Client: How does a nanobody hold a surface that mixes greasy side chains, charges and exposed backbone? My target is a RelE/ParE family toxin from a type II toxin-antitoxin system of Caulobacter.

Target: MPPAAVAPQARRELLAASTWISGDSPRAALRLMETFLAAADALGRNPHLGQEQPDIVRPPYRLLRLRGFPYVLAYDPSRNPPVIARVLHGARDLAEALKSL

Starting nanobody: QVQLQESGGGLVQPGGSLRLSCAASGSVVSINSVGWYRQAPGKQREPVAISYGGGDTNYAEPVKGRFTISRDNAQNKVYLQMNSLKPEDTAVYYCWLDPPNSFRGSWGQGTQVTVSS

Co-folded model of the target and the binder:
């Protein structure tokens, strides 16, 4: 099972998050990357691992939180492989940020 | 189900210090990440300090070296020690808790910090 693909915007958001964390802890930034890659692998094996949240993002998108970090993935499980569309900080207004999907 | 109560805000002179506290209660099963955010009049809420699962921390550039976030997981409390305060630190400070079972994190009601002579 191939891992979930990473859309260009999600790649930029992940890089921005990693860069920001690395300003205080390069080790934590590496742990973020490892956690993200493990999540992408898990979504490839189980596209429905995340949760539907229709009050935040329209179907078919699902949300998956990254353990140990305040980031949330928005991904499309209907694609093969699934596609991670966004990587957003959970303190943001996610419904507003995800309107464009 | 998680309730957050901030305290420790107030009026302080430039160069002074304050310690903010945030008590989490209710259905606190585990804590993924916690943080402090602030919102000045006419501005958007911005991150100040975050403590991740695993213990690493991050600070916004304007507060590095002056502010320290800490947590007491046994008491479900989060602190922000603010030293060398400047007028630009004037804002409502909010505690934010990122629980593992929700995508809408929990916010406190906020505590006002005013730095003025």
């Amino acid at each position: 099972m191939p891992p979930a693909a990473v859309a260009p915007q999600a790649r930029r958001e992940l890089l921005a998050a990693s860069t920001w964390i690395s300003g205080d802890s390069p080790r934590a930034a590496l742990r973020l990357m490892e956690t993200f890659l493990a999540a992408a692998d898990a979504l490839g094996r189980n596209p429905h691992l995340g949760q539907e949240q229709p009050d935040i993002v329209r179907p078919p998108y699902r949300l998956l939180r990254l353990r140990g970090f305040p980031y949330v993935l928005a991904y499309d499980p209907s694609r093969n492989p699934p596609v991670i569309a966004r990587v957003l900080h959970g303190a943001r207004d996610l419904a507003e940020a995800l309107k464009s999907l | 189900q998680v309730q957050l109560q901030e305290s420790g805000g107030g009026l302080v002179q430039p160069g002074g210090s304050l310690r903010l506290s945030c008590a989490a209660s209710g259905s606190v099963v585990s804590i993924n990440s916690v943080g402090w955010y602030r919102q000045a009049p006419g501005k958007q809420r911005e991150p100040v300090a975050i403590s991740y699962g695993g213990g690493d921390t991050n600070y916004a550039e304007p507060v590095k070296g002056r502010f320290t976030i800490s947590r007491d997981n046994a008491q479900n409390k989060v602190y922000l020690q603010m030293n060398s305060l400047k007028p630009e630190d004037t804002a409502v400070y909010y505690c934010w808790l990122d629980p593992p079972n929700s995508f809408r994190g929990s916010w406190g009601q906020g505590t006002q910090v005013t730095v003025s002579s």

Consultant: It has to cover nonpolar patches while giving polar groups partners to replace water. Here the target presents a helix bearing Trp20, Ile21 and Asp24, a loop from Gly68 to Pro70, and a strand with Leu63 and Arg65. Numbering is sequential along each chain, not by an antibody scheme. All structures and outcomes are computed, not measured, with each swap judged by its predicted interface. The best design so far is the reference.

Client: What do G53L and G105S do together?

Consultant: The design ranks higher and becomes the reference. In CDR2, Leu53 rests against target Gly68, replacing glycine's backbone hydrogen bond. In CDR3, Ser105 hydrogen-bonds to the backbone of target Gly90, which glycine only grazed. Either could outweigh the losses, which include binder Tyr37's bond to target His89.

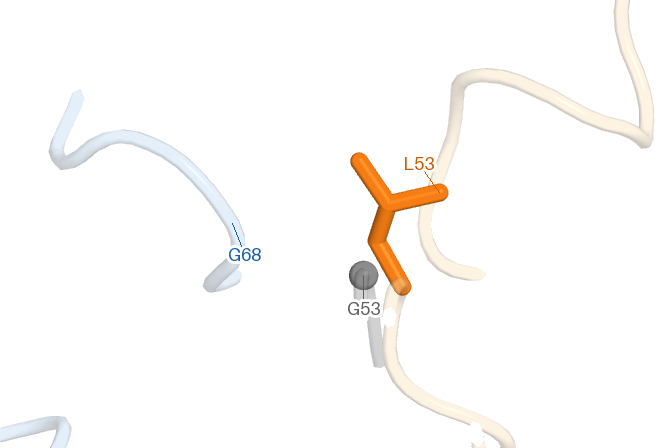
G53L beside target Gly68, with the old side chain gray, the new one orange and target residues blue. Throughout, dashed lines are the polar contacts of just the one model drawn; the text counts only contacts that most of the models share.

Client: How about Y59R with S105R?

Consultant: It ranks lower. Binder Arg59 keeps the backbone bond to target Asp24 and adds a salt bridge, while Arg105 trades the Gly90 bond for contact with target Ala91, Arg92 and Asp93. Binder Asp56 and Asn58 also lose hydrogen bonds, so the cost has several possible sources.

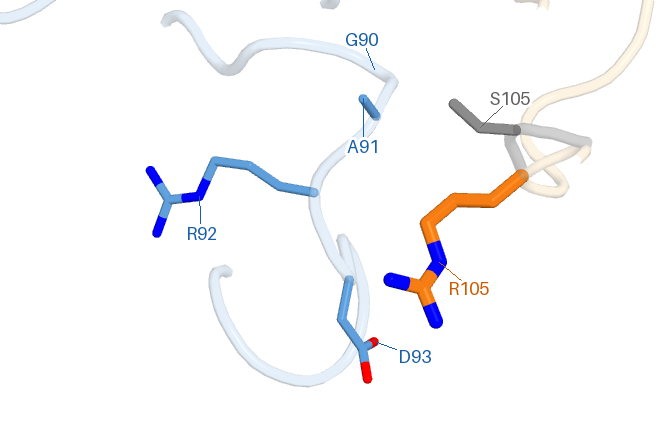
S105R with target Gly90, Ala91, Arg92 and Asp93.

Client: And F103T?

Consultant: Lower than the reference. In CDR3, Phe103 spreads across target Gln51, Gln53, Leu63, Leu64, Arg65 and Val72. Threonine hydrogen-bonds to Gln53 but packs only against Leu63, suggesting that a small polar group cannot replace the ring's coverage.

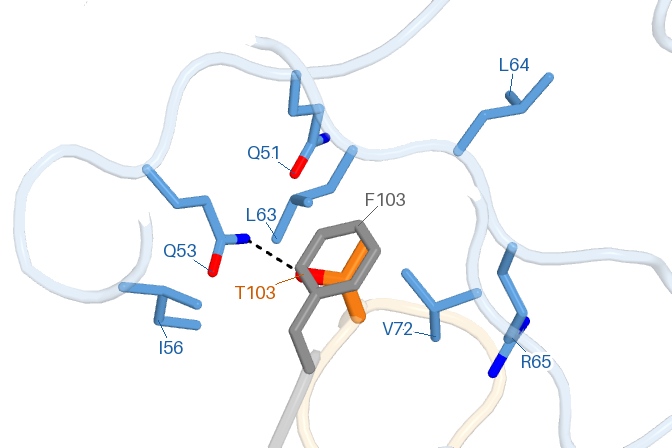
F103T among target Gln51, Gln53, Leu63, Arg65 and Val72.

Client: What happens with Y59H?

Consultant: It ranks about level, so the reference stays. Binder residue 59 bonds to target Asp24 through its backbone, which histidine does just as tyrosine did.

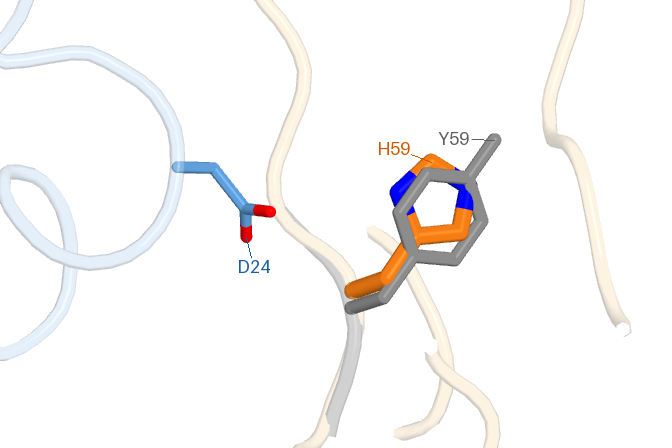
Y59H beside target Asp24.

Client: What about T57I?

Consultant: That ranks lower. Both residues at this CDR2 position merely brush target Asp24, so local contacts don't explain it. Elsewhere, binder Ser33 leaves target Pro70, and binder Lys64 loses its bond to the target's Gly23 backbone, hinting at an indirect effect.

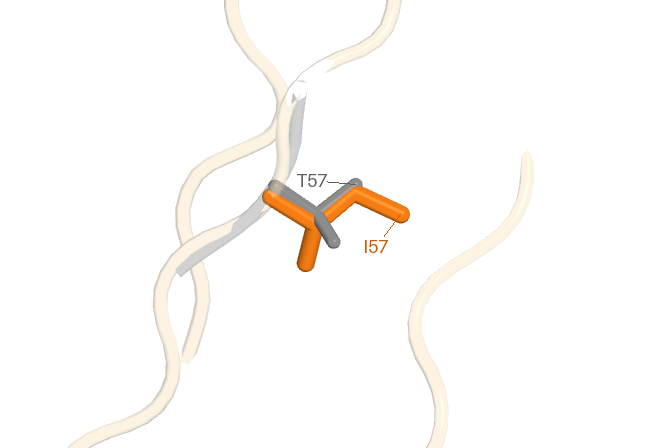
T57I, with no target residue close enough to draw.

Client: Suppose we combine Y52K and F103H?

Consultant: The design ranks far lower, with no reliable placement on the target. In the reference, CDR2's Tyr52 lies against target Ile21, Phe69 and Pro70, while Phe103 covers the patch around Leu63. Charged lysine and polar histidine plausibly suit those surfaces poorly, but their effects can't be separated.

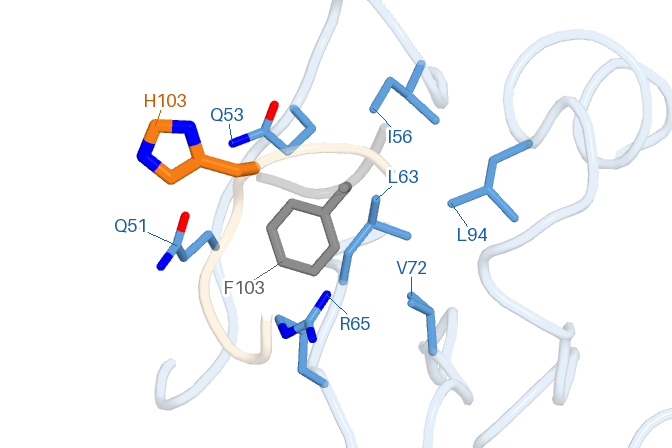
F103H laid onto the reference pose, near target Gln53, Leu63, Arg65 and Val72.

Client: And T57A with S105R?

Consultant: This pair ranks lower. Binder Ala57, like threonine, hardly reaches target Asp24. Arg105 again gives up the bond to target Gly90, now resting on Ala91. That recurring loss may matter, though arginine never appears without another swap.

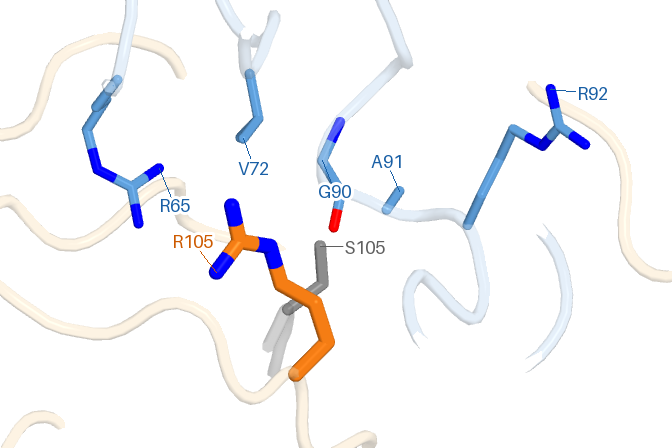
S105R near target Gly90, Ala91 and Arg92.

Client: How does Y52Q fare?

Consultant: Far lower. Glutamine still meets target Phe69 and Pro70 but loses Ile21, and binder Asp56 and Asn58 lose hydrogen bonds around the target's helix. The tyrosine ring may tie that helix and the loop into one contact surface.

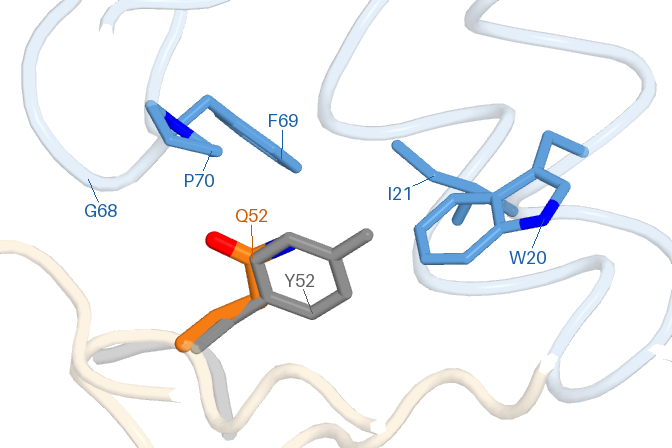
Y52Q with target Trp20, Ile21, Phe69 and Pro70.

Client: What of Y52G with N58D?

Consultant: They rank far lower, and the predicted complex is too uncertain to read. Glycine removes the ring. Binder Asn58 had packed against target Trp20 and Ile21 and hydrogen-bonded to Asp24 and the Trp20 backbone. Aspartate lacks its amide donor and could repel Asp24, so either swap might be responsible.

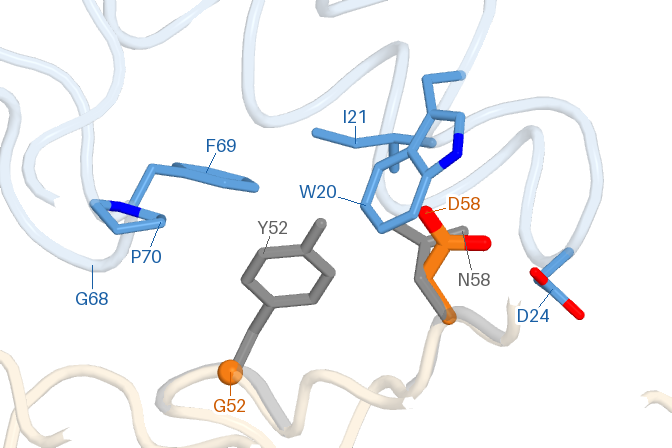
Y52G and N58D laid onto the reference pose, near target Trp20, Ile21, Asp24 and Phe69.

Client: And Y52N with D56N?

Consultant: That design ranks lower. Binder Asn52 only skims target Gly68 and Pro70. Asn56 stays against target Ala28 but loses aspartate's hydrogen bond to Ser25 and salt bridge to Arg31. The contacts don't explain why this falls less than Y52Q.

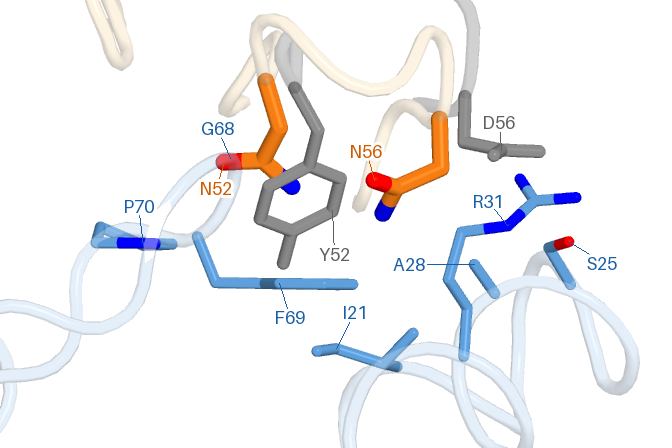
Y52N and D56N with target Ile21, Ser25, Ala28, Arg31 and Pro70.

Client: What does Y52I do?

Consultant: It ranks far lower. Isoleucine keeps only target Phe69 from tyrosine's partners, and binder Ser33 and Asp98 come away from Pro70. Greasiness alone seems insufficient; the ring's reach and flat shape probably matter.

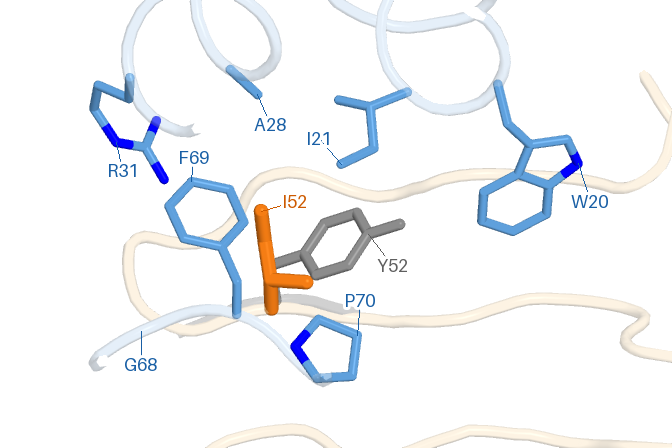
Y52I with target Ile21, Phe69 and Pro70.

Client: How about S33A?

Consultant: Higher, and it becomes the reference. Both side chains at this CDR1 position touch target Pro70, and a methyl group plausibly suits that nonpolar ring better than a hydroxyl does. Neighbouring binder Asn32 also gains packing and a backbone-directed hydrogen bond at target Gly68.

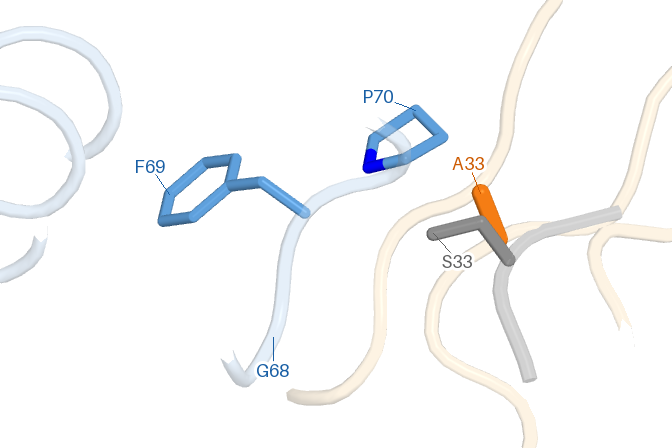
S33A beside target Gly68, Phe69 and Pro70.

Client: And D56N alone?

Consultant: The swap ranks lower. Binder Asn56 keeps target Ala28 but loses the Ser25 hydrogen bond and Arg31 salt bridge. Since the size is nearly unchanged, the negative charge is probably what counts.

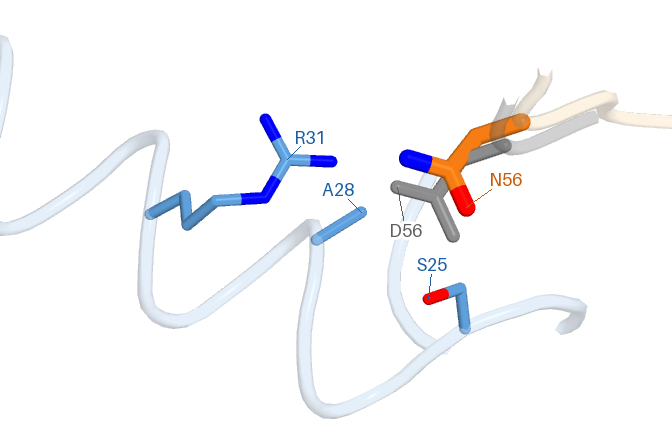
D56N with target Ser25, Ala28 and Arg31.

Client: What about V28I with R104K?

Consultant: Together they rank higher, giving a new reference. Binder residue 28, in CDR1, has no lasting target contact before or after. In CDR3, Arg104 only grazed target Asp55 and Ile56 in the outgoing reference, and lysine holds neither. Binder Phe103 gains contact with Ile56, which may help, but neither swap can be credited alone.

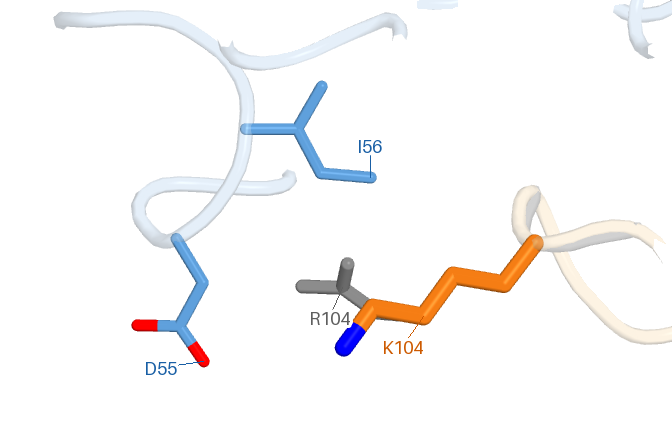
R104K near target Asp55 and Ile56.

Client: And P100S?

Consultant: The ranking is essentially unchanged, and the reference keeps proline. Either residue at this CDR3 position just skirts target Arg65. A salt bridge appears between binder Asp56 and target Arg27, without evident benefit.

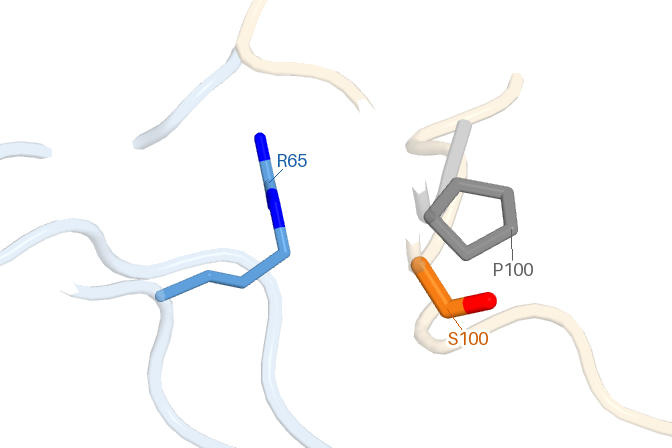
P100S near target Arg65.

Client: What happens with N32V?

Consultant: It ranks lower. Binder Asn32 hydrogen-bonds to the backbone of target Leu66, Gly68 and Phe69. Valine still lies against Gly68 and Phe69 but cannot make those bonds, which likely explains the drop. Binder Tyr52 also loses target Ile21, and Leu53 loses Gly68.

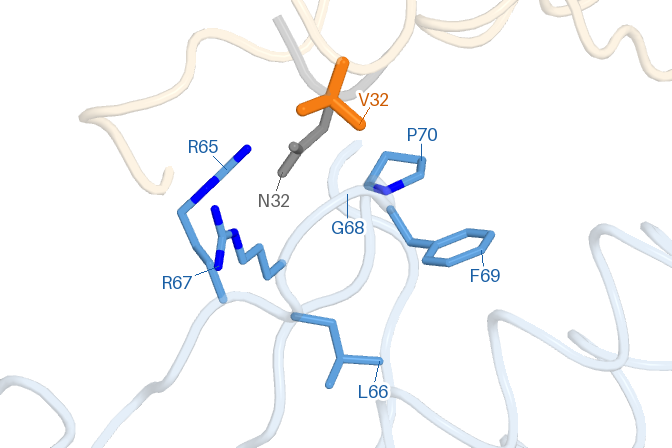
N32V beside target Leu66, Gly68 and Phe69.

Client: Which design is best overall?

Consultant: The one carrying V28I, S33A, G53L, R104K and G105S. It ranks far higher than the start and its predicted interface is confident, though whether it really binds is unknown.

Final nanobody: QVQLQESGGGLVQPGGSLRLSCAASGSIVSINAVGWYRQAPGKQREPVAISYLGGDTNYAEPVKGRFTISRDNAQNKVYLQMNSLKPEDTAVYYCWLDPPNSFKSSWGQGTQVTVSS

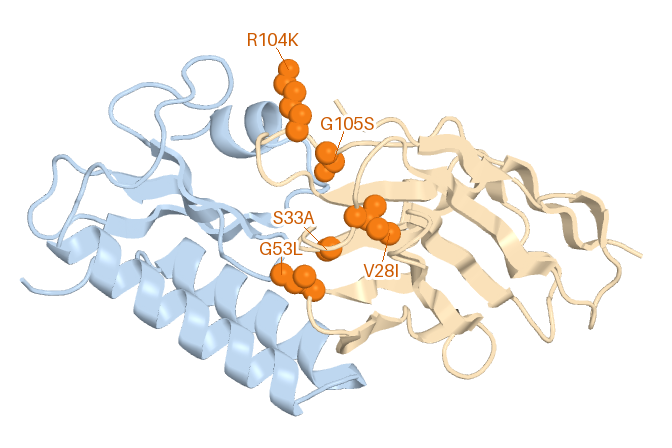
The whole final complex, with the target pale blue, the binder pale orange and side chains that differ from the start as orange spheres.

Client: So what does this target want from a binder?

Consultant: The predictions favor aromatic rings at binder positions 52 and 103: tyrosine across target Ile21, Phe69 and Pro70, and phenylalanine over the patch around Leu63 and Val72. They also favor an amide at binder 32 for the target loop's backbone, a small nonpolar residue at 33 against Pro70, and a negative charge at 56 facing Arg31.

Binder Leu53 and Ser105 are supported only as a pair, as are Ile28 and Lys104. Binder Asn58 against the helix, Trp96 against Pro70 and His89, and Asp98 paired with Arg65 also carry the modelled interface, though none is varied alone. Histidine at binder 59 and serine at 100 are tolerated.

The predictions argue against replacing the binder's Tyr52 ring even with another greasy group, shrinking Phe103 to a polar residue, neutralizing Asp56 or removing Asn32's amide. Isoleucine at 57 is also disfavored, and so, less certainly, is arginine at 105.